# Nanobody variants against the glycerol operon regulatory protein

The starting design was a 121-residue nanobody (VHH) set against a largely helical surface of the glycerol operon regulatory protein from Actinomycetota. All structures here were computed models, and the binding outcomes were predicted from them rather than measured.

Target sequence: MDASRRTIPGAQSVARAAALLRLVTSAGEQGLSVAEIARRAELTRPTAHRLLSALRHEGLVDQDEHSGAWMPGPELYLMGTVAASRYDITAIARDIVRSLAVRTEESAFLSVRRGDETVCLIREDGAFPIRSFVLSEGVRFPLGVASAGLAILAFLPPHDVDAYFDRHPELAERHGAAHAEPRLRARLRETQARGYALNPGLIVEGSYGIGAAVFTRAGHPQWALSLTGVDFRFSPERVPDLGRTLLAHAHQLTTRIAAGAR

Starting design: EVQLVESGGGLVQPGGSLRLSCAASGFTSNSYESGWFRQAPGQEREFVAAINLISGRADYSDSAEGRFTISRDNAKNTVYLQMNSLKPEDTGVYFCARLGPVGFGWRFTVWGQGTQVTVSS

Predicted structure:
Amino acid sequence: MDASRRTIPGAQSVARAAALLRLVTSAGEQGLSVAEIARRAELTRPTAHRLLSALRHEGLVDQDEHSGAWMPGPELYLMGTVAASRYDITAIARDIVRSLAVRTEESAFLSVRRGDETVCLIREDGAFPIRSFVLSEGVRFPLGVASAGLAILAFLPPHDVDAYFDRHPELAERHGAAHAEPRLRARLRETQARGYALNPGLIVEGSYGIGAAVFTRAGHPQWALSLTGVDFRFSPERVPDLGRTLLAHAHQLTTRIAAGAR
Amino acid sequence: EVQLVESGGGLVQPGGSLRLSCAASGFTSNSYESGWFRQAPGQEREFVAAINLISGRADYSDSAEGRFTISRDNAKNTVYLQMNSLKPEDTGVYFCARLGPVGFGWRFTVWGQGTQVTVSS
């Protein structure tokens, strides 16, 4: 469990169940083995299996009969459908994300900030057939790691940025030396200068990401649009055009949110 | 409106030092951060160093860390970049900039005209 997430005293079993649901939903269509879930959740395999079986009984997770992998269950879909009317930015964002994918021929994404992480909400693939698999619906990254989260972090007030780094001294250890605070702060400054964030293979070698923040009516960076593709397509000559296109789409979505949101 | 004027550039041999100054005139943005960027011919501007004008916290690019020091004198509305152990790859036009609000975000929006630094034998 991420050390940055608060745990309510006396509710550890609910926190564990929620952590397992997040792990299973972040794995995409392949799902995760019980061994991998146990490792990431810092649980024994018997404990992880017992909890997953209980969640399966409730329909919140499911297990593929052939691979044994665990994946989101039908009750998560139904619960999400009911909740969507309150939180569904995707209804007003999908054509903007699709436009990005069509115009750039790259994979385009919308992510939402949840605490100190981003969660991918929409993926739209462009025409180019060789794609990065780093990001898909449900995948979570710390704010400082992916281009979407870096764009969000860059536009927080300076005090909130400092507090984020105070809460996350582990970034370099967990994600590599490129994610040390001085290195991330330099990338925040570049983001503040050009308006969009770059991730040149810092998560996965050969994968390149670009991100731009999307704001609430109150001016808080709550979402991000991003592009991800194979790094050889992100030349220094092309990247500024991609960044400009991404910023224009991020502005369009921000305007829609301000016009329609409550 | 803030105007920024850089000075202190020049020709220097490898291993030498220069001190750049960025004097701000005009007044009061909500900006609390100032920075130095540089641009070689045919290249995009790249980040060099930044400083929070209130706290004094400084950030550096990988190429600047250990060799350059950014500092401030708030009484004079001036930010400095002390550049030591200069290398030919440090050659370029050095711009200072201020971080300020733009629409829904914070960006470097006010830029000086730049001062040339040339490192050559």

Numbering runs sequentially along each chain and follows no antibody scheme. The binder's framework residues F37, F47 and W111 lay against the target helix running through A186, R189, E190 and A193. Binder E33 and D59 formed salt bridges with target R189, and binder D62 with target R183. CDR3 covered target Q192 and reached across to F155, F215 and T254.

Each variant was compared with the baseline, the best design up to that point. All mutations were in the binder.

## 1. R107L and F108K

In CDR3, R107 rested on target F155, while F108 lay against target R189, Q192 and A193 and shared a backbone hydrogen bond with Q192. When both mutations were introduced, predicted binding was greatly weakened.

The variant could not be placed reliably, so its contacts were unknown. A lysine at 108 would trade an aromatic surface for a positive charge near target R189, although R107L may also have contributed.

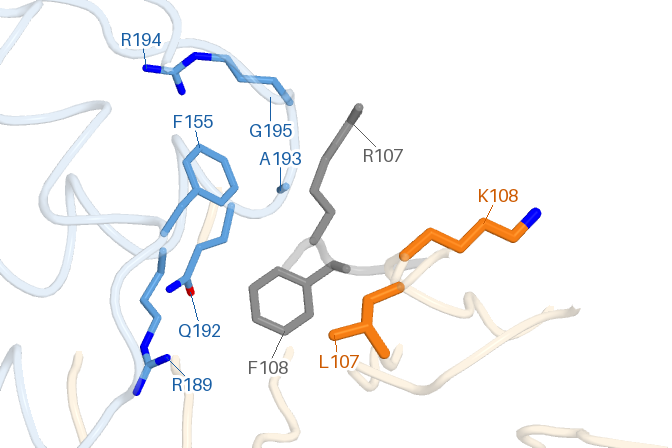
R107L and F108K overlaid on the baseline pose near target F155, R189, Q192 and A193, with old side chains gray, new ones orange and target residues blue. These views use one predicted model apiece and draw its polar contacts as dashes; the text goes by what most predictions agree on, which may be fewer bonds.

## 2. E33W and G105M

E33 in CDR1 paired with target R189, and G105 in CDR3 grazed target F155 and F215. The prediction for this pair was much weaker binding than the baseline.

No dependable complex emerged. Tryptophan cannot form the salt bridge, and both mutations added considerable bulk, so lost charge pairing and crowding were each plausible causes.

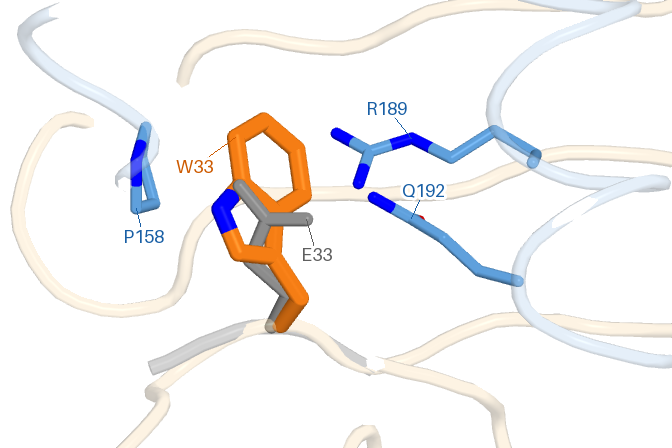
E33W superimposed on the baseline pose, with target P158, R189 and Q192.

## 3. E33D and R57L

E33 formed a salt bridge with target R189. R57 in CDR2 formed one with target E181 and lay against the like-charged target R185. Relative to the baseline, the variant was predicted to bind far worse.

Its position on the target was uncertain. Aspartate keeps the charge but may have been too short to reach R189 well, while leucine gave up the pairing with E181.

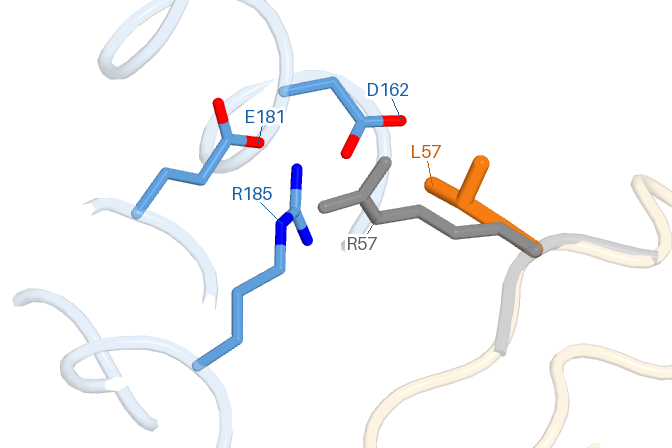
R57L on the baseline pose, beside target D162, E181 and R185.

## 4. A50T and F108E

A50 in CDR2 touched target R189, and F108 covered the same arginine along with target Q192 and A193. With these mutations in place, modelled binding fell sharply.

The model settled on no clear arrangement. Glutamate might seem suited to a nearby arginine, but it probably could not replace the ring's broad packing. The branched threonine may also have crowded R189.

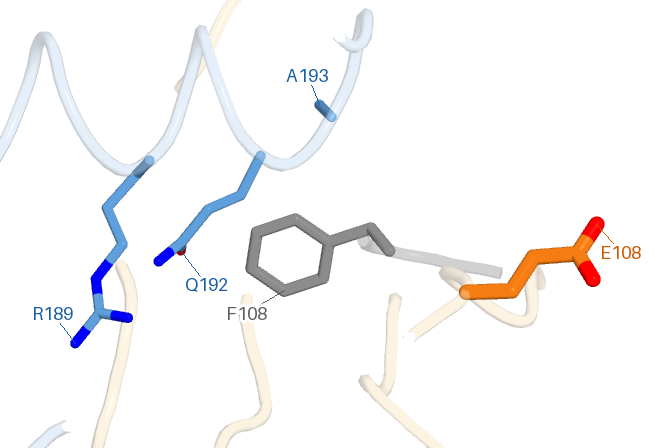
F108E overlaid on the baseline pose, with target R189, Q192 and A193.

## 5. G105I and F108T

G105 made only glancing contact with target F155 and F215, whereas F108 sat against target R189, Q192 and A193. The computed result was a large loss of binding against the baseline.

New contacts could not be assigned. Threonine offers much less nonpolar surface than phenylalanine, and isoleucine in place of glycine could have restricted the shape of CDR3.

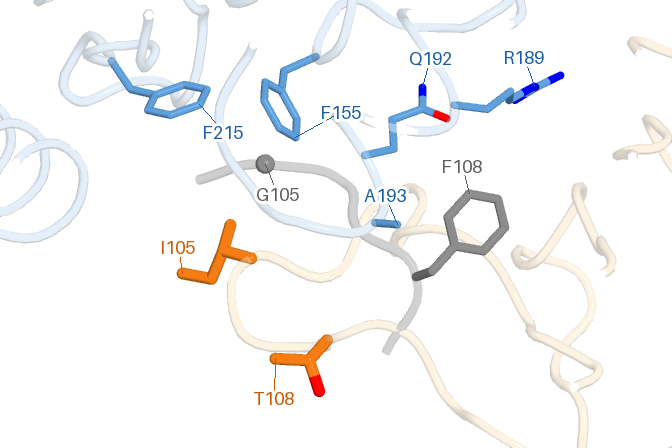
G105I and F108T on the baseline pose, among target F155, R189, Q192, A193 and F215.

## 6. E33A and R107L

E33 supplied a counter-charge to target R189, and R107 leaned on target F155. Compared with the baseline, this variant was expected to bind much more weakly.

It had no trustworthy pose. All three replacements of E33 had fared badly, consistent with a need for glutamate's charge and reach, though none was tested alone.

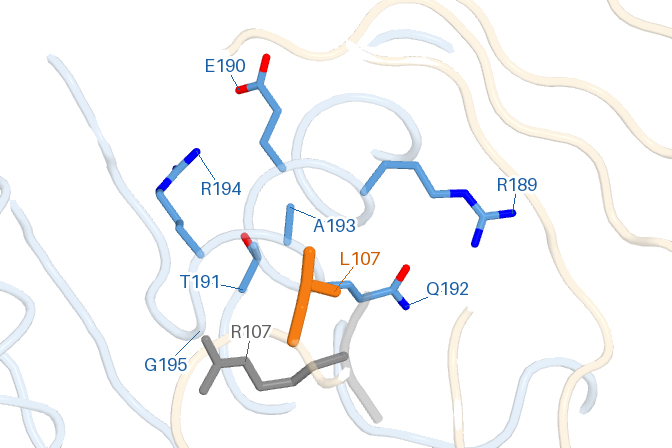
R107L superimposed on the baseline pose, alongside target residues R189 through G195.

## 7. R57D and F108V

R57 contacted target E181 and R185, and F108 lay over target R189, Q192 and A193. Introducing the pair severely weakened predicted binding.

The binding geometry was unresolved. Aspartate at 57 could attract R185 but repel E181, and valine, although hydrophobic, was probably too small to stand in for the ring at 108.

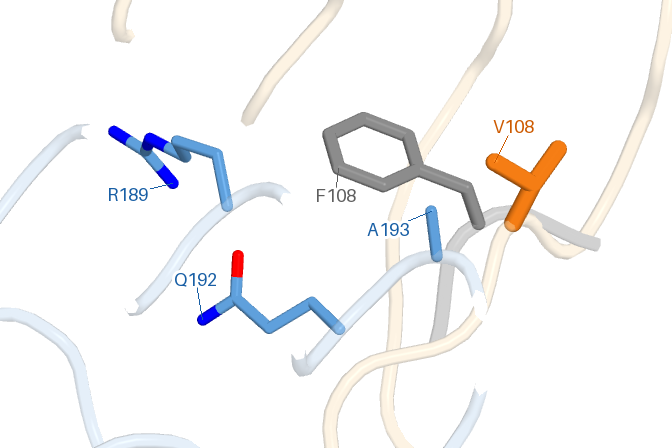
F108V on the baseline pose, next to target R189, Q192 and A193.

## 8. A50L and R107I

The methyl group of A50 met target R189, and R107 met target F155. The prediction placed binding far below the baseline.

No convincing placement was found. Leucine may have been too large for the space beside R189, and isoleucine lacks arginine's length and hydrogen-bonding groups.

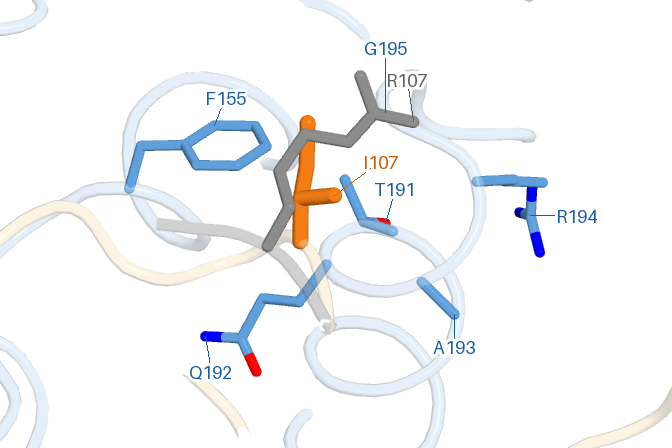
R107I overlaid on the baseline pose, with target F155 and T191 through G195.

## 9. A50E and R57Y

Both positions were in CDR2, with A50 against target R189 and R57 against target E181 and R185. Relative to the baseline, much poorer binding was predicted.

The complex was too uncertain to read contacts from. Glutamate at 50 would add bulk and a third acid around an arginine already paired with binder E33 and D59. Losing the salt bridge from R57 was another possible cost.

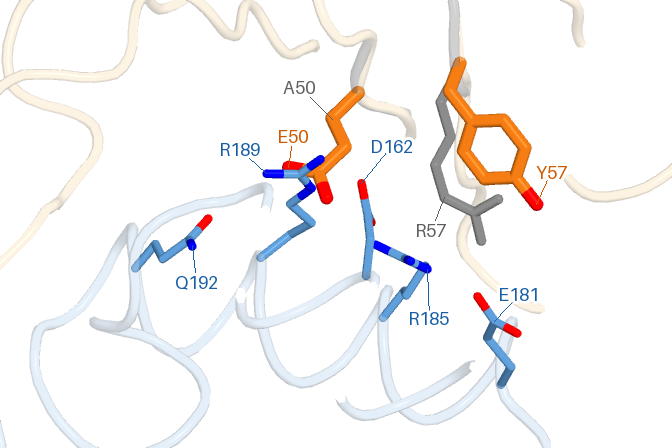
A50E and R57Y on the baseline pose, near target E181, R185, R189 and Q192.

## 10. R57F and F108I

R57 paired with target E181 and touched R185, while F108 spanned target R189, Q192 and A193. When these mutations were made, computed binding dropped steeply.

The variant lacked a reliable orientation. As with valine, a branched aliphatic side chain may have been a poor substitute for the flat ring at 108, but both variants also changed R57.

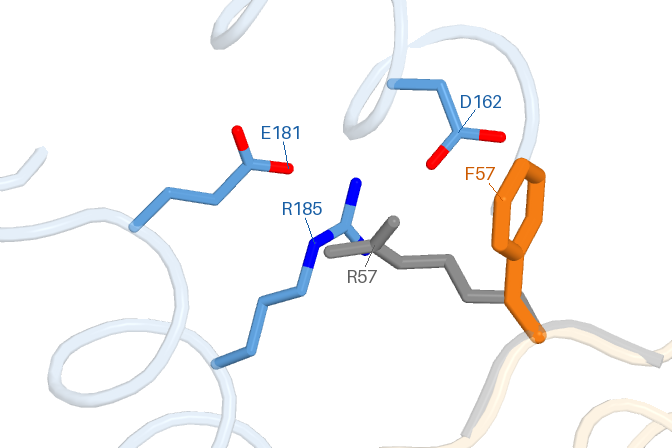
R57F superimposed on the baseline pose, with target D162, E181 and R185.

## 11. L99S and G105I

In CDR3, L99 pressed against target Q192, and G105 brushed target F155 and F215. The modelled outcome was far weaker binding, leaving the starting design as the baseline.

No pose was firm enough to interpret. Serine probably gave up the packing against Q192, and isoleucine may again have fitted poorly at 105.

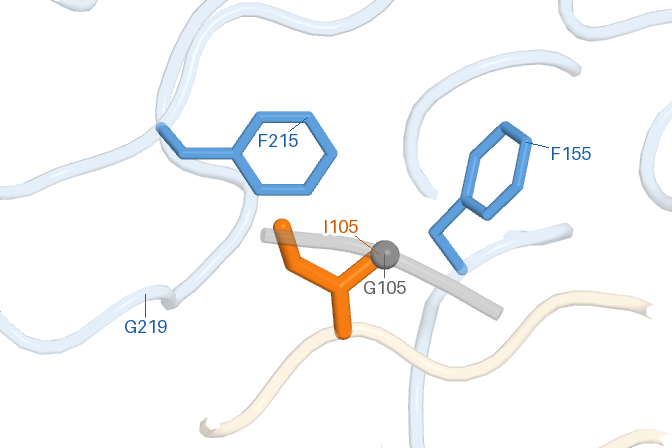
G105I with target F155, F215 and G219.

## 12. Y32A and D59Q

Y32 in CDR1 had no consistent contact with the target. D59 in CDR2 lay against target R185 and formed a salt bridge with R189. Relative to the baseline, the variant was predicted to bind better, and both mutations were carried forward.

Q59 still touched R185 and made hydrogen bonds to its backbone and to R189. Binder A50 lost contact with R189, and A32 had no steady partner on the target. The longer, neutral glutamine may have linked the two arginines well, or alanine at 32 may have helped indirectly through loop shape.

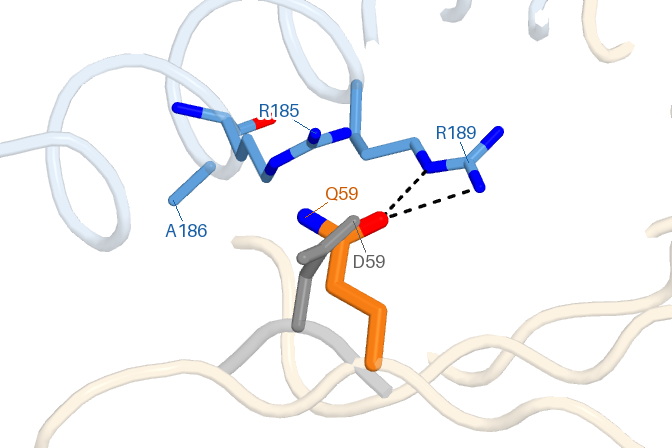
D59Q with target R185, A186 and R189.

## 13. Q59D and W106Y

Q59 hydrogen-bonded to target R189 and the backbone of R185, while W106 in CDR3 only skimmed target F155 and Q192. When both mutations were introduced, predicted binding was essentially unchanged, and neither was kept.

D59 restored the salt bridge with R189, and Y106 remained as peripheral as the tryptophan. Binder A50 regained target R189 and binder R57 engaged target E181 and R185, while binder F37 lost contact with R189. Position 59 thus seemed to accept either residue. This suggested that Y32A mattered in the previous gain, unless W106Y had offset a loss here.

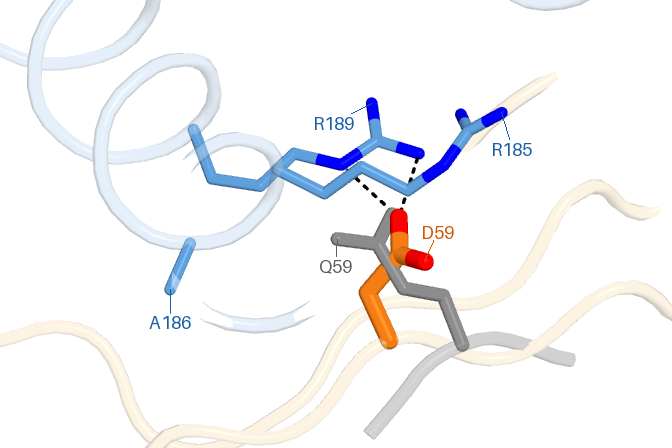
Q59D with target R185, A186 and R189.

## 14. G105Y and F108Y

G105 lightly touched target F155 and F215. F108 covered target R189, Q192 and A193, with its backbone bonded to that of Q192. The prediction was much weaker binding, and the baseline stayed as it was.

Y108 kept those contacts, and Y105 settled against F155 and F215. Binder F104 exchanged target F215 for A218, and binder A50 touched R189 again. The large ring at 105 may have displaced F104, or the hydroxyl at 108 may have been poorly accommodated. The contacts alone did not explain so large a loss.

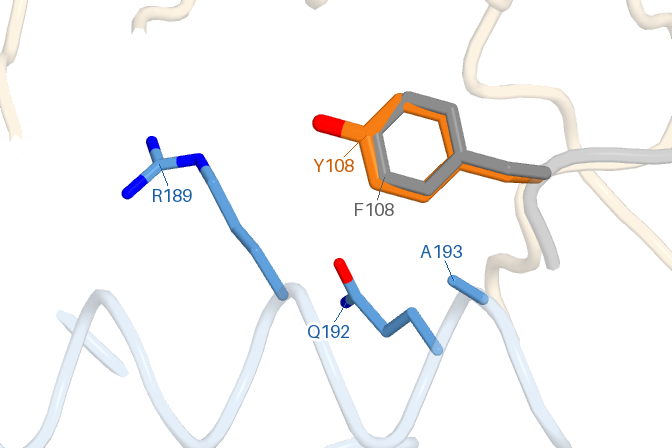
F108Y with target R189, Q192 and A193.

## 15. F104Y and G105A

In the baseline, F104 of CDR3 lay against target F215, G219 and T254, and G105 scarcely reached target F155 and F215. The variant was predicted to bind better than the baseline, and both mutations were kept.

Y104 retained the ring's contacts and added a hydrogen bond to the backbone of target R217, while A105 packed against F155. A hydroxyl and a methyl group were probably small enough to add interactions without disturbing the loop, though their contributions were not separated.

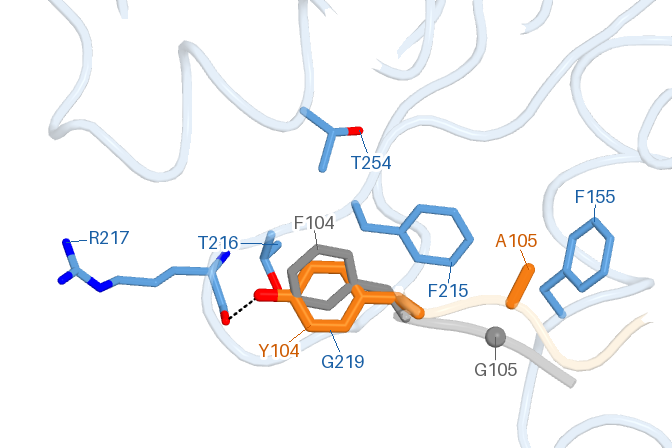
F104Y and G105A with target F155, F215, R217, G219 and T254.

## The best design and what the target favored

Variant 15 was the best overall. It carried Y32A, D59Q, F104Y and G105A and was predicted to bind far better than the starting design.

Final design: EVQLVESGGGLVQPGGSLRLSCAASGFTSNSAESGWFRQAPGQEREFVAAINLISGRAQYSDSAEGRFTISRDNAKNTVYLQMNSLKPEDTGVYFCARLGPVGYAWRFTVWGQGTQVTVSS

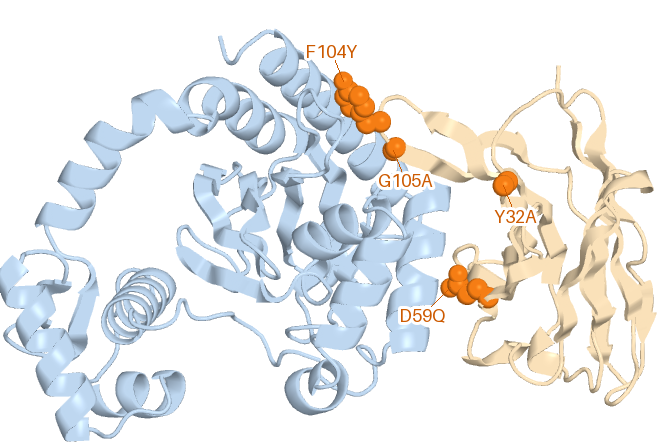
The final complex, with the target pale blue, the binder pale orange and side chains that differ from the start as orange spheres.

The predictions favored aromatic and nonpolar cover for the target helix from A186 to A193, supplied by binder F37, F47, L99, F108 and W111. The target's arginines took acidic or polar partners: binder E33 and a glutamine or aspartate at 59 for R189, and binder D62 for R183. In CDR3, the favored combination was tyrosine at 104 to reach target F215 and the R217 backbone, alanine at 105 against target F155, and arginine at 107. In the final model, that arginine touched target F155, Q192 and G195 and hydrogen-bonded to the R194 backbone. Alanine at binder position 32 accompanied the gains without a contact to explain its role.

The predictions argued against replacing binder E33, R57, L99, R107 or F108, enlarging A50, or putting a bulky residue at 105. Because every variant paired two mutations, these cautions apply most firmly to the combinations tried. Overall, the models favored keeping the packing and charge pairing around target R189 and adding only small groups where CDR3 met the neighboring surface.